The target is an RHS repeat domain-containing protein from Gammaproteobacteria.

Target sequence: DHSGRLIQRVDALGHSVEFGYDAYGRLLHLSNENHERYCFEWDALDRLLAQQDLDGSGRIYQYNPLDDVTAIHHIPAPNAEPELDGKDSAEPHTPLVHHFERDALGRLIRKRTDDGITEYAYDNADNLLAISFTDNQGDQQRLDYSYD

Starting minibinder sequence: SAVRKARKLFEQLAEAGVITREEFETAFEKALAEWLASGDKTALNLKSKILAWVMEGRIERERRER

All structures and outcomes described here are computed predictions, and none has been measured experimentally.

The first design introduces Val18Ile and Arg58Gln into the starting binder, whose loop residue Val18 rests against target Arg59, with binder Arg58 near the same positive charge. The predicted effect on binding is positive. Ile18 grazes target Arg59, Ile72 and Phe100, and Gln58 grazes target Tyr38 and Asp53. Such light contacts suggest relief of charge repulsion, although neither substitution is isolated. Both enter the template, the best design so far, on which each new design is built.

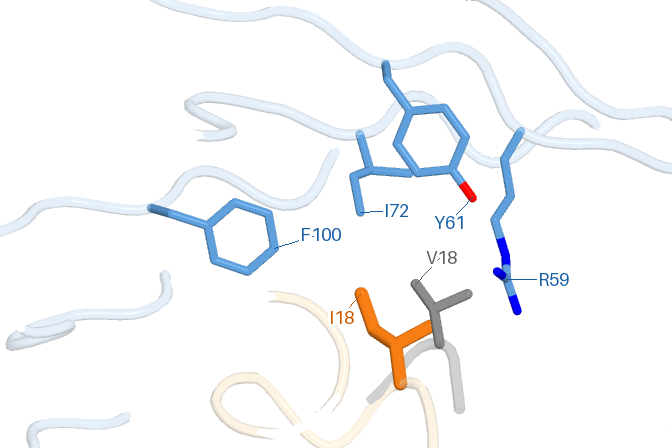
Val18Ile, with the old side chain gray, the new one orange, and target Arg59, Tyr61, Ile72 and Phe100 blue. Throughout, dashed lines are the polar contacts of just the one model drawn; the text follows the consensus of the predictions, so the two can differ.

Leu9Tyr and Leu51Ile replace binder Leu9, which contacts target Leu48 and Tyr61, and binder Leu51, which occupies a hydrophobic patch of target Leu27, Phe40, Trp42 and Leu48. In this mutant, predicted binding is greatly diminished. No reliable complex emerges, so contacts cannot explain the loss.

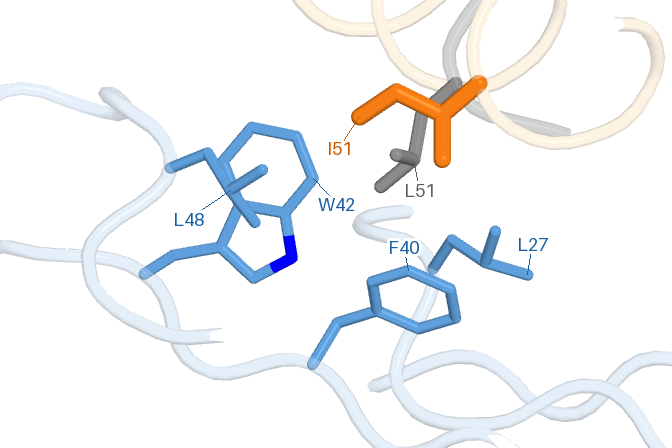
Leu51Ile beside target Leu27, Phe40, Trp42 and Leu48.

Leu9Ile, Ile18Lys and Glu34Lys alter the same Leu9, the loop near target Arg59, and a salt bridge to target Arg9. Together they make modelled binding much weaker. The binder cannot be placed with confidence, though both lysines might be repelled by those arginines.

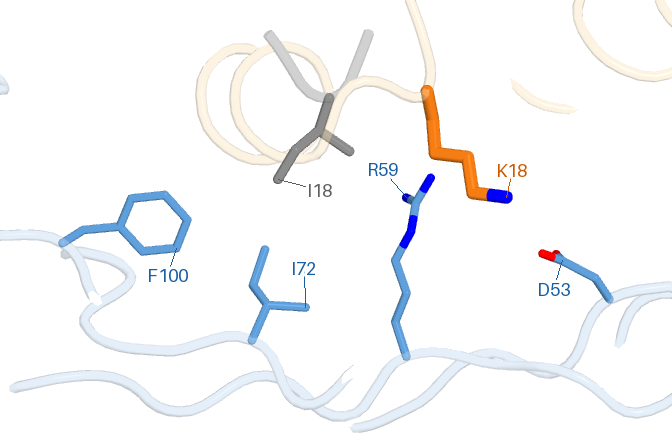
Ile18Lys, overlaid on the template's pose, with target Asp53, Arg59, Ile72 and Phe100.

Leu44Phe changes a helix 3 residue lying against target Tyr24, Arg26 and Asp46, and Leu51Thr changes the leucine in the hydrophobic patch. When binding is modelled, the result is a loss relative to the template. Phe44 trades target Tyr24 for Gly25 and Trp42, while Thr51 loses target Trp42 and Leu48. Small, polar threonine probably covers the patch poorly.

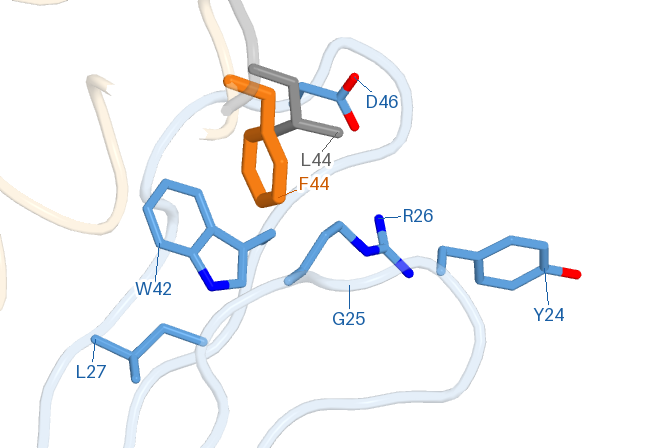
Leu44Phe among target Tyr24, Gly25, Arg26, Trp42 and Asp46.

The next design combines Ala37Arg, Trp53Tyr and Met55Lys. Binder Ala37 has no stable contact, Trp53 leans on target Arg9, and Met55 on target Tyr38 and Phe40. Computationally, this binder compares favorably with the template, and all three substitutions are carried forward. Lys55 keeps both aromatic contacts, reaches target Leu30 and forms a salt bridge with target Asp53. Binder Arg37 stays unengaged and Tyr53 only brushes target Arg9, so lysine's long hydrocarbon stem and charged tip offer a plausible but unproven explanation.

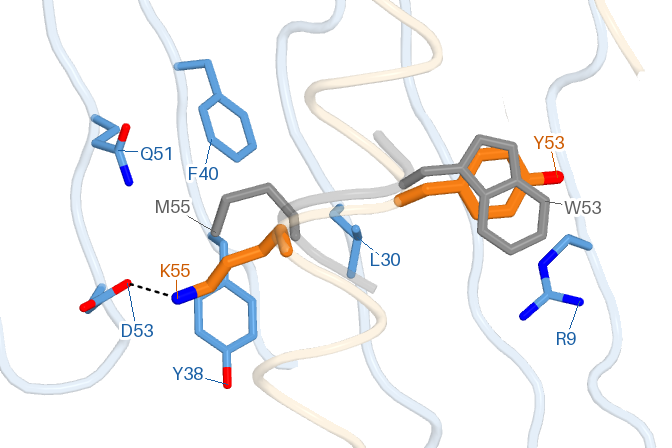
Met55Lys and Trp53Tyr with target Arg9, Leu30, Tyr38, Phe40 and Asp53.

Glu34Asp shortens a side chain now just touching target Leu6, while Leu51Tyr replaces the leucine in the hydrophobic patch. The predicted effect on binding is strongly negative. No dependable pose is found, so a poor fit of the bulky, polar-tipped ring remains conjecture.

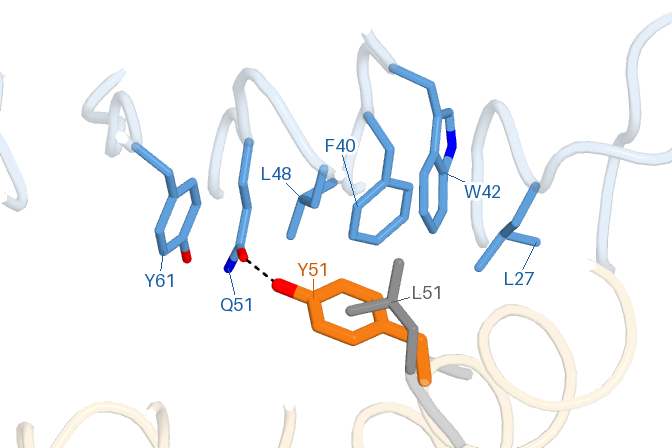
Leu51Tyr with target Leu27, Phe40, Trp42, Leu48, Gln51 and Tyr61.

Leu13Lys replaces a contact with target Tyr61, and Arg63Lys a residue that touches target His15 and pairs with target Glu33. The mutant's predicted binding is sharply diminished. Lys13 adds target Leu48 and a hydrogen bond to target Tyr63, and Lys63 bridges target Asp11 and Glu33, but binder Leu9 leaves its former partners. Burying a charge at position 13 may cost more than the polar contacts return.

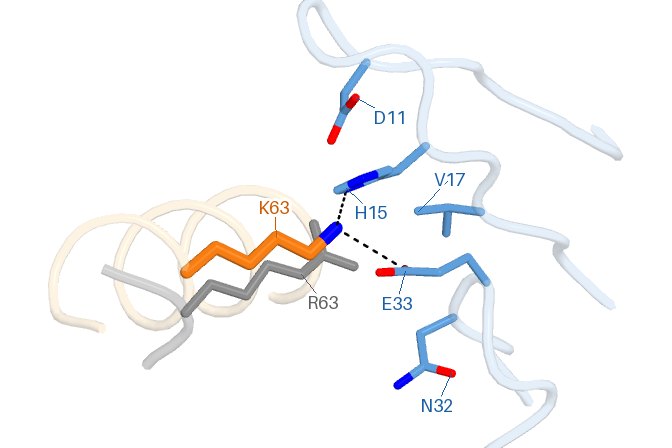
Arg63Lys near target Asp11, His15 and Glu33.

Lys49Phe and Glu56Leu replace a lysine with no stable contact and a glutamate paired with target Arg9. They make predicted binding stronger, and both join the template. Phe49 lies against target Ile7 and Tyr21, and Leu56 against target Asp11 and Val17. Binder Glu34 regains its salt bridge to target Arg9, binder Asn45 hydrogen-bonds to the target Gly25 backbone, and binder Ser48 meets target Tyr21. Wider nonpolar burial along helix 3 probably contributes.

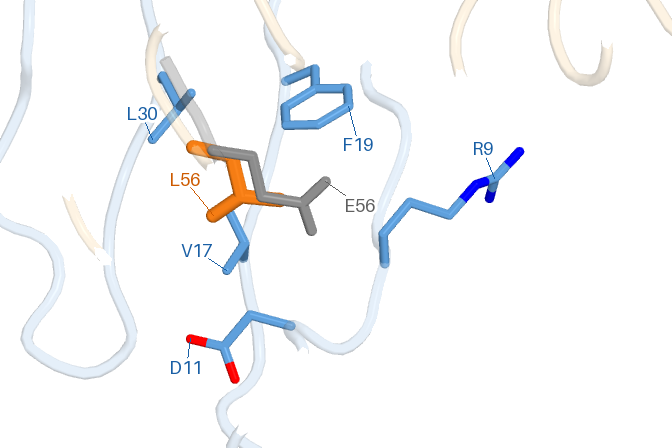
Glu56Leu with target Arg9, Asp11, Val17 and Phe19.

Leu9Lys and Phe49Trp alter the contacts with target Leu48 and Tyr61 and with target Ile7 and Tyr21, respectively. For binding, the computed result is a large loss relative to the template. Lys9 keeps its neighbors and adds target Tyr63, whereas Trp49 shifts to target Arg5 and Leu6. Either a charge in nonpolar surroundings or the displaced ring could be responsible.

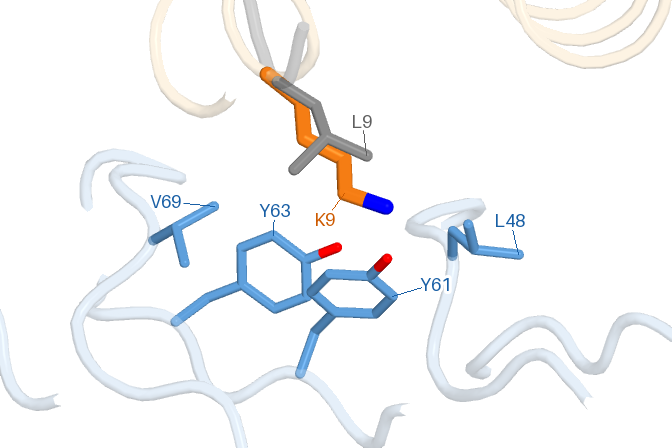
Leu9Lys among target Leu48, Tyr61, Tyr63 and Val69.

Gln12Tyr replaces a glutamine hydrogen-bonded to target Asp68 and the Val69 backbone, and Leu56Phe enlarges the residue over target Asp11 and Val17. Computationally, this binder compares very unfavorably with the template. Both rings touch more of the target, but Tyr12 exchanges the glutamine's hydrogen bonds for one to target Arg102. Broader contact apparently cannot offset a poorer polar or steric fit.

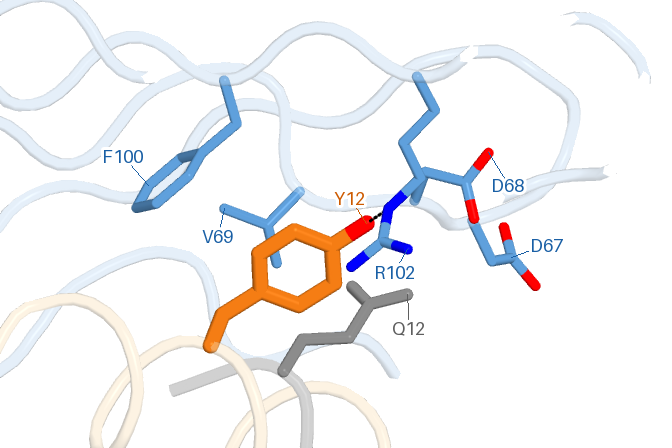
Gln12Tyr with target Asp68, Val69, Phe100 and Arg102.

Ala52Met enlarges a residue facing target Phe19 and Leu27, while Glu60Arg replaces one that sits near target Asp11 and hydrogen-bonds to the target Ala12 backbone. The expected effect on binding is negative. Met52 retains only target Phe19, and Arg60 loses the hydrogen bond and approaches target Arg9. The charge reversal seems to exchange one repulsion for another, and methionine may crowd the helix.

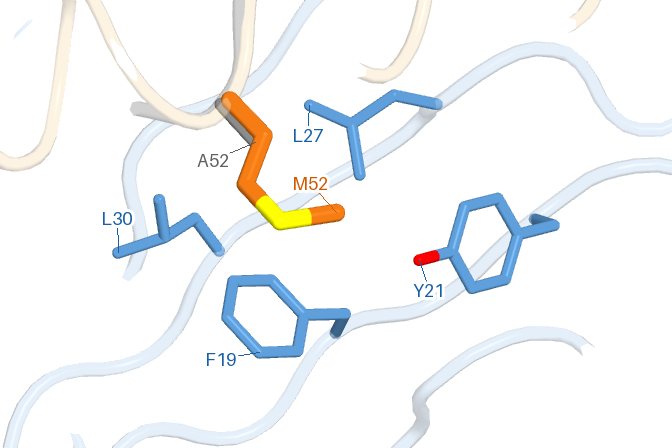
Ala52Met with target Phe19, Tyr21, Leu27 and Leu30.

Arg37Ala reverts an unengaged position, and Lys55Phe replaces the lysine spanning target Leu30, Tyr38, Phe40 and Asp53. In this mutant, modelled binding is greatly diminished. Phe55 preserves the nonpolar contacts and adds target Gln51 but cannot form the salt bridge, suggesting that the charge matters.

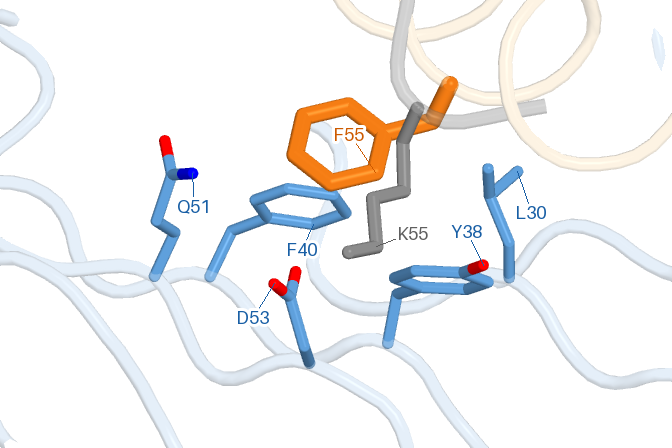
Lys55Phe with target Leu30, Tyr38, Phe40, Gln51 and Asp53.

Leu51Phe and Ala52Leu enlarge adjacent residues facing the hydrophobic patch and target Phe19. They make predicted binding much weaker. Phe51 exchanges target Trp42 for Gln51, Leu52 keeps the alanine's partners, and binder Asn45 and Ser48 lose contacts. The added bulk may unseat helix 3.

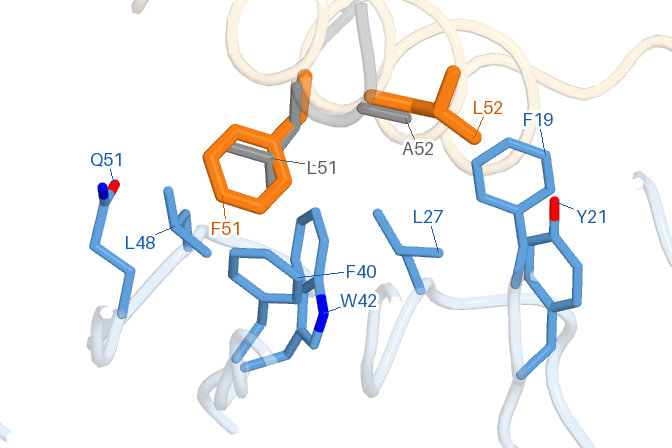
Leu51Phe and Ala52Leu with target Phe19, Leu27, Phe40, Trp42 and Leu48.

Lys8Pro replaces a lysine bonded to target Asp68 and the Leu66 backbone, and Leu51Met again varies the residue in the hydrophobic patch. When binding is modelled, the result is a large loss against the template. Pro8 makes no lasting contact, and Met51 loses target Trp42 and Leu48. Both losses probably matter, and proline may also distort helix 1.

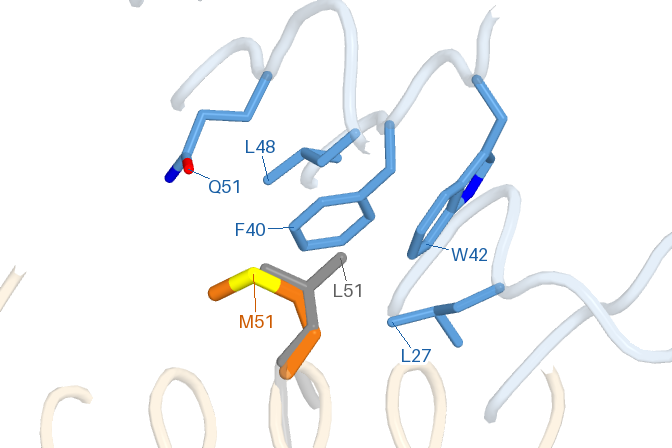
Leu51Met with target Leu27, Phe40, Trp42 and Leu48.

Ala2Val, Leu44Val and Lys55Ala change an unengaged residue, the leucine against target Tyr24, Arg26 and Asp46, and the partner of target Asp53. Computationally, this binder fares far worse than the template. Val44 no longer reaches target Tyr24, and Ala55 loses target Phe40 and the salt bridge, so the shorter side chains probably underfill their sites.

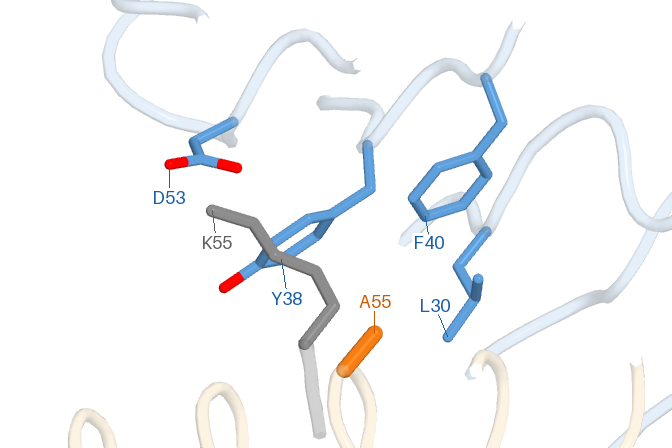
Lys55Ala with target Leu30, Tyr38, Phe40 and Asp53.

Leu51Tyr and Ala52Tyr place rings at the two positions that share target Leu27. The predicted effect on binding is strongly negative. No trustworthy arrangement is obtained, although crowding would be consistent with the other enlargements here.

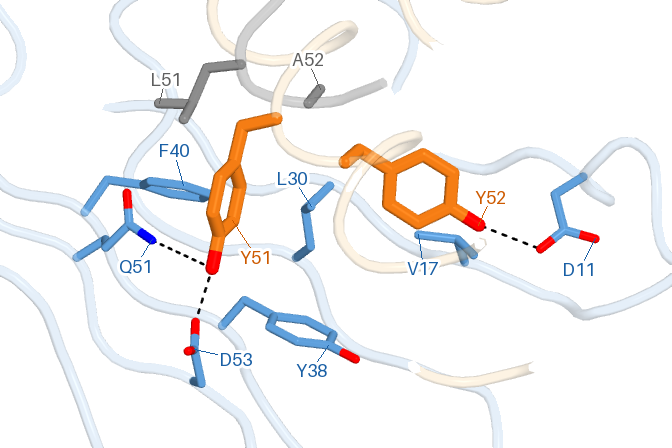
Leu51Tyr and Ala52Tyr with target Val17, Leu30, Tyr38 and Phe40.

Ser48Arg replaces a serine hydrogen-bonded to the backbone of target Gly25 and Leu27, and Lys55Glu reverses the charge facing target Asp53. The mutant's predicted binding is severely diminished. Arg48 loses the bond to target Leu27 and approaches target Arg5, while Glu55 hydrogen-bonds to target Gln51 but loses target Tyr38 and the salt bridge. Both charges appear mismatched to their surroundings.

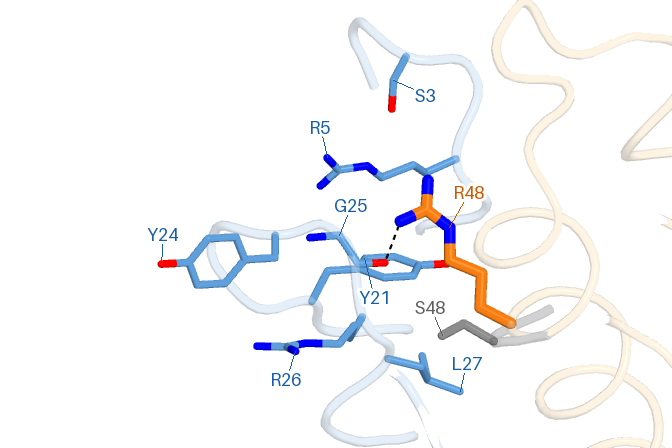
Ser48Arg with target Arg5, Tyr21, Gly25 and Leu27.

The best design overall carries Val18Ile, Ala37Arg, Lys49Phe, Trp53Tyr, Met55Lys, Glu56Leu and Arg58Gln. Its interface is modelled with confidence, and it is predicted to bind far better than the starting binder.

Final sequence: SAVRKARKLFEQLAEAGIITREEFETAFEKALAEWLRSGDKTALNLKSFILAYVKLGQIERERRER

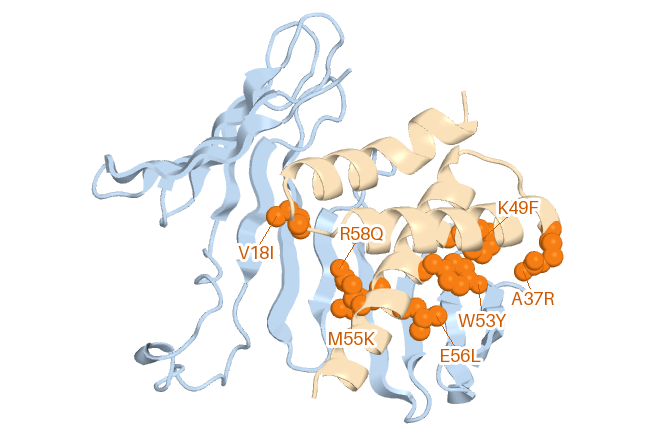
The final complex, with the target pale blue, the binder pale orange and the substituted side chains as orange spheres.

Against this target, the predictions favor a closely seated helix 3, with small Ser48 and Ala52, Leu51 in the hydrophobic patch, and nonpolar Leu44, Phe49 and Leu56 alongside. They favor lysine at position 55, crossing target Tyr38 and Phe40 to reach Asp53, and neutral binder residues at 18 and 58 near target Arg59. On helix 1, they favor leucines at 9 and 13 against target Tyr61, with Lys8 and Gln12 bonding to target Asp68 and the nearby backbone.

Because substitutions always come in combination, each preference is an inference. With that caveat, the predictions disfavor replacing binder Leu51, adding bulk at 48 or 52, placing charge at 9 or 13, bringing positive residues near the target's arginines, and giving up the polar bonds of positions 8, 12 and 55.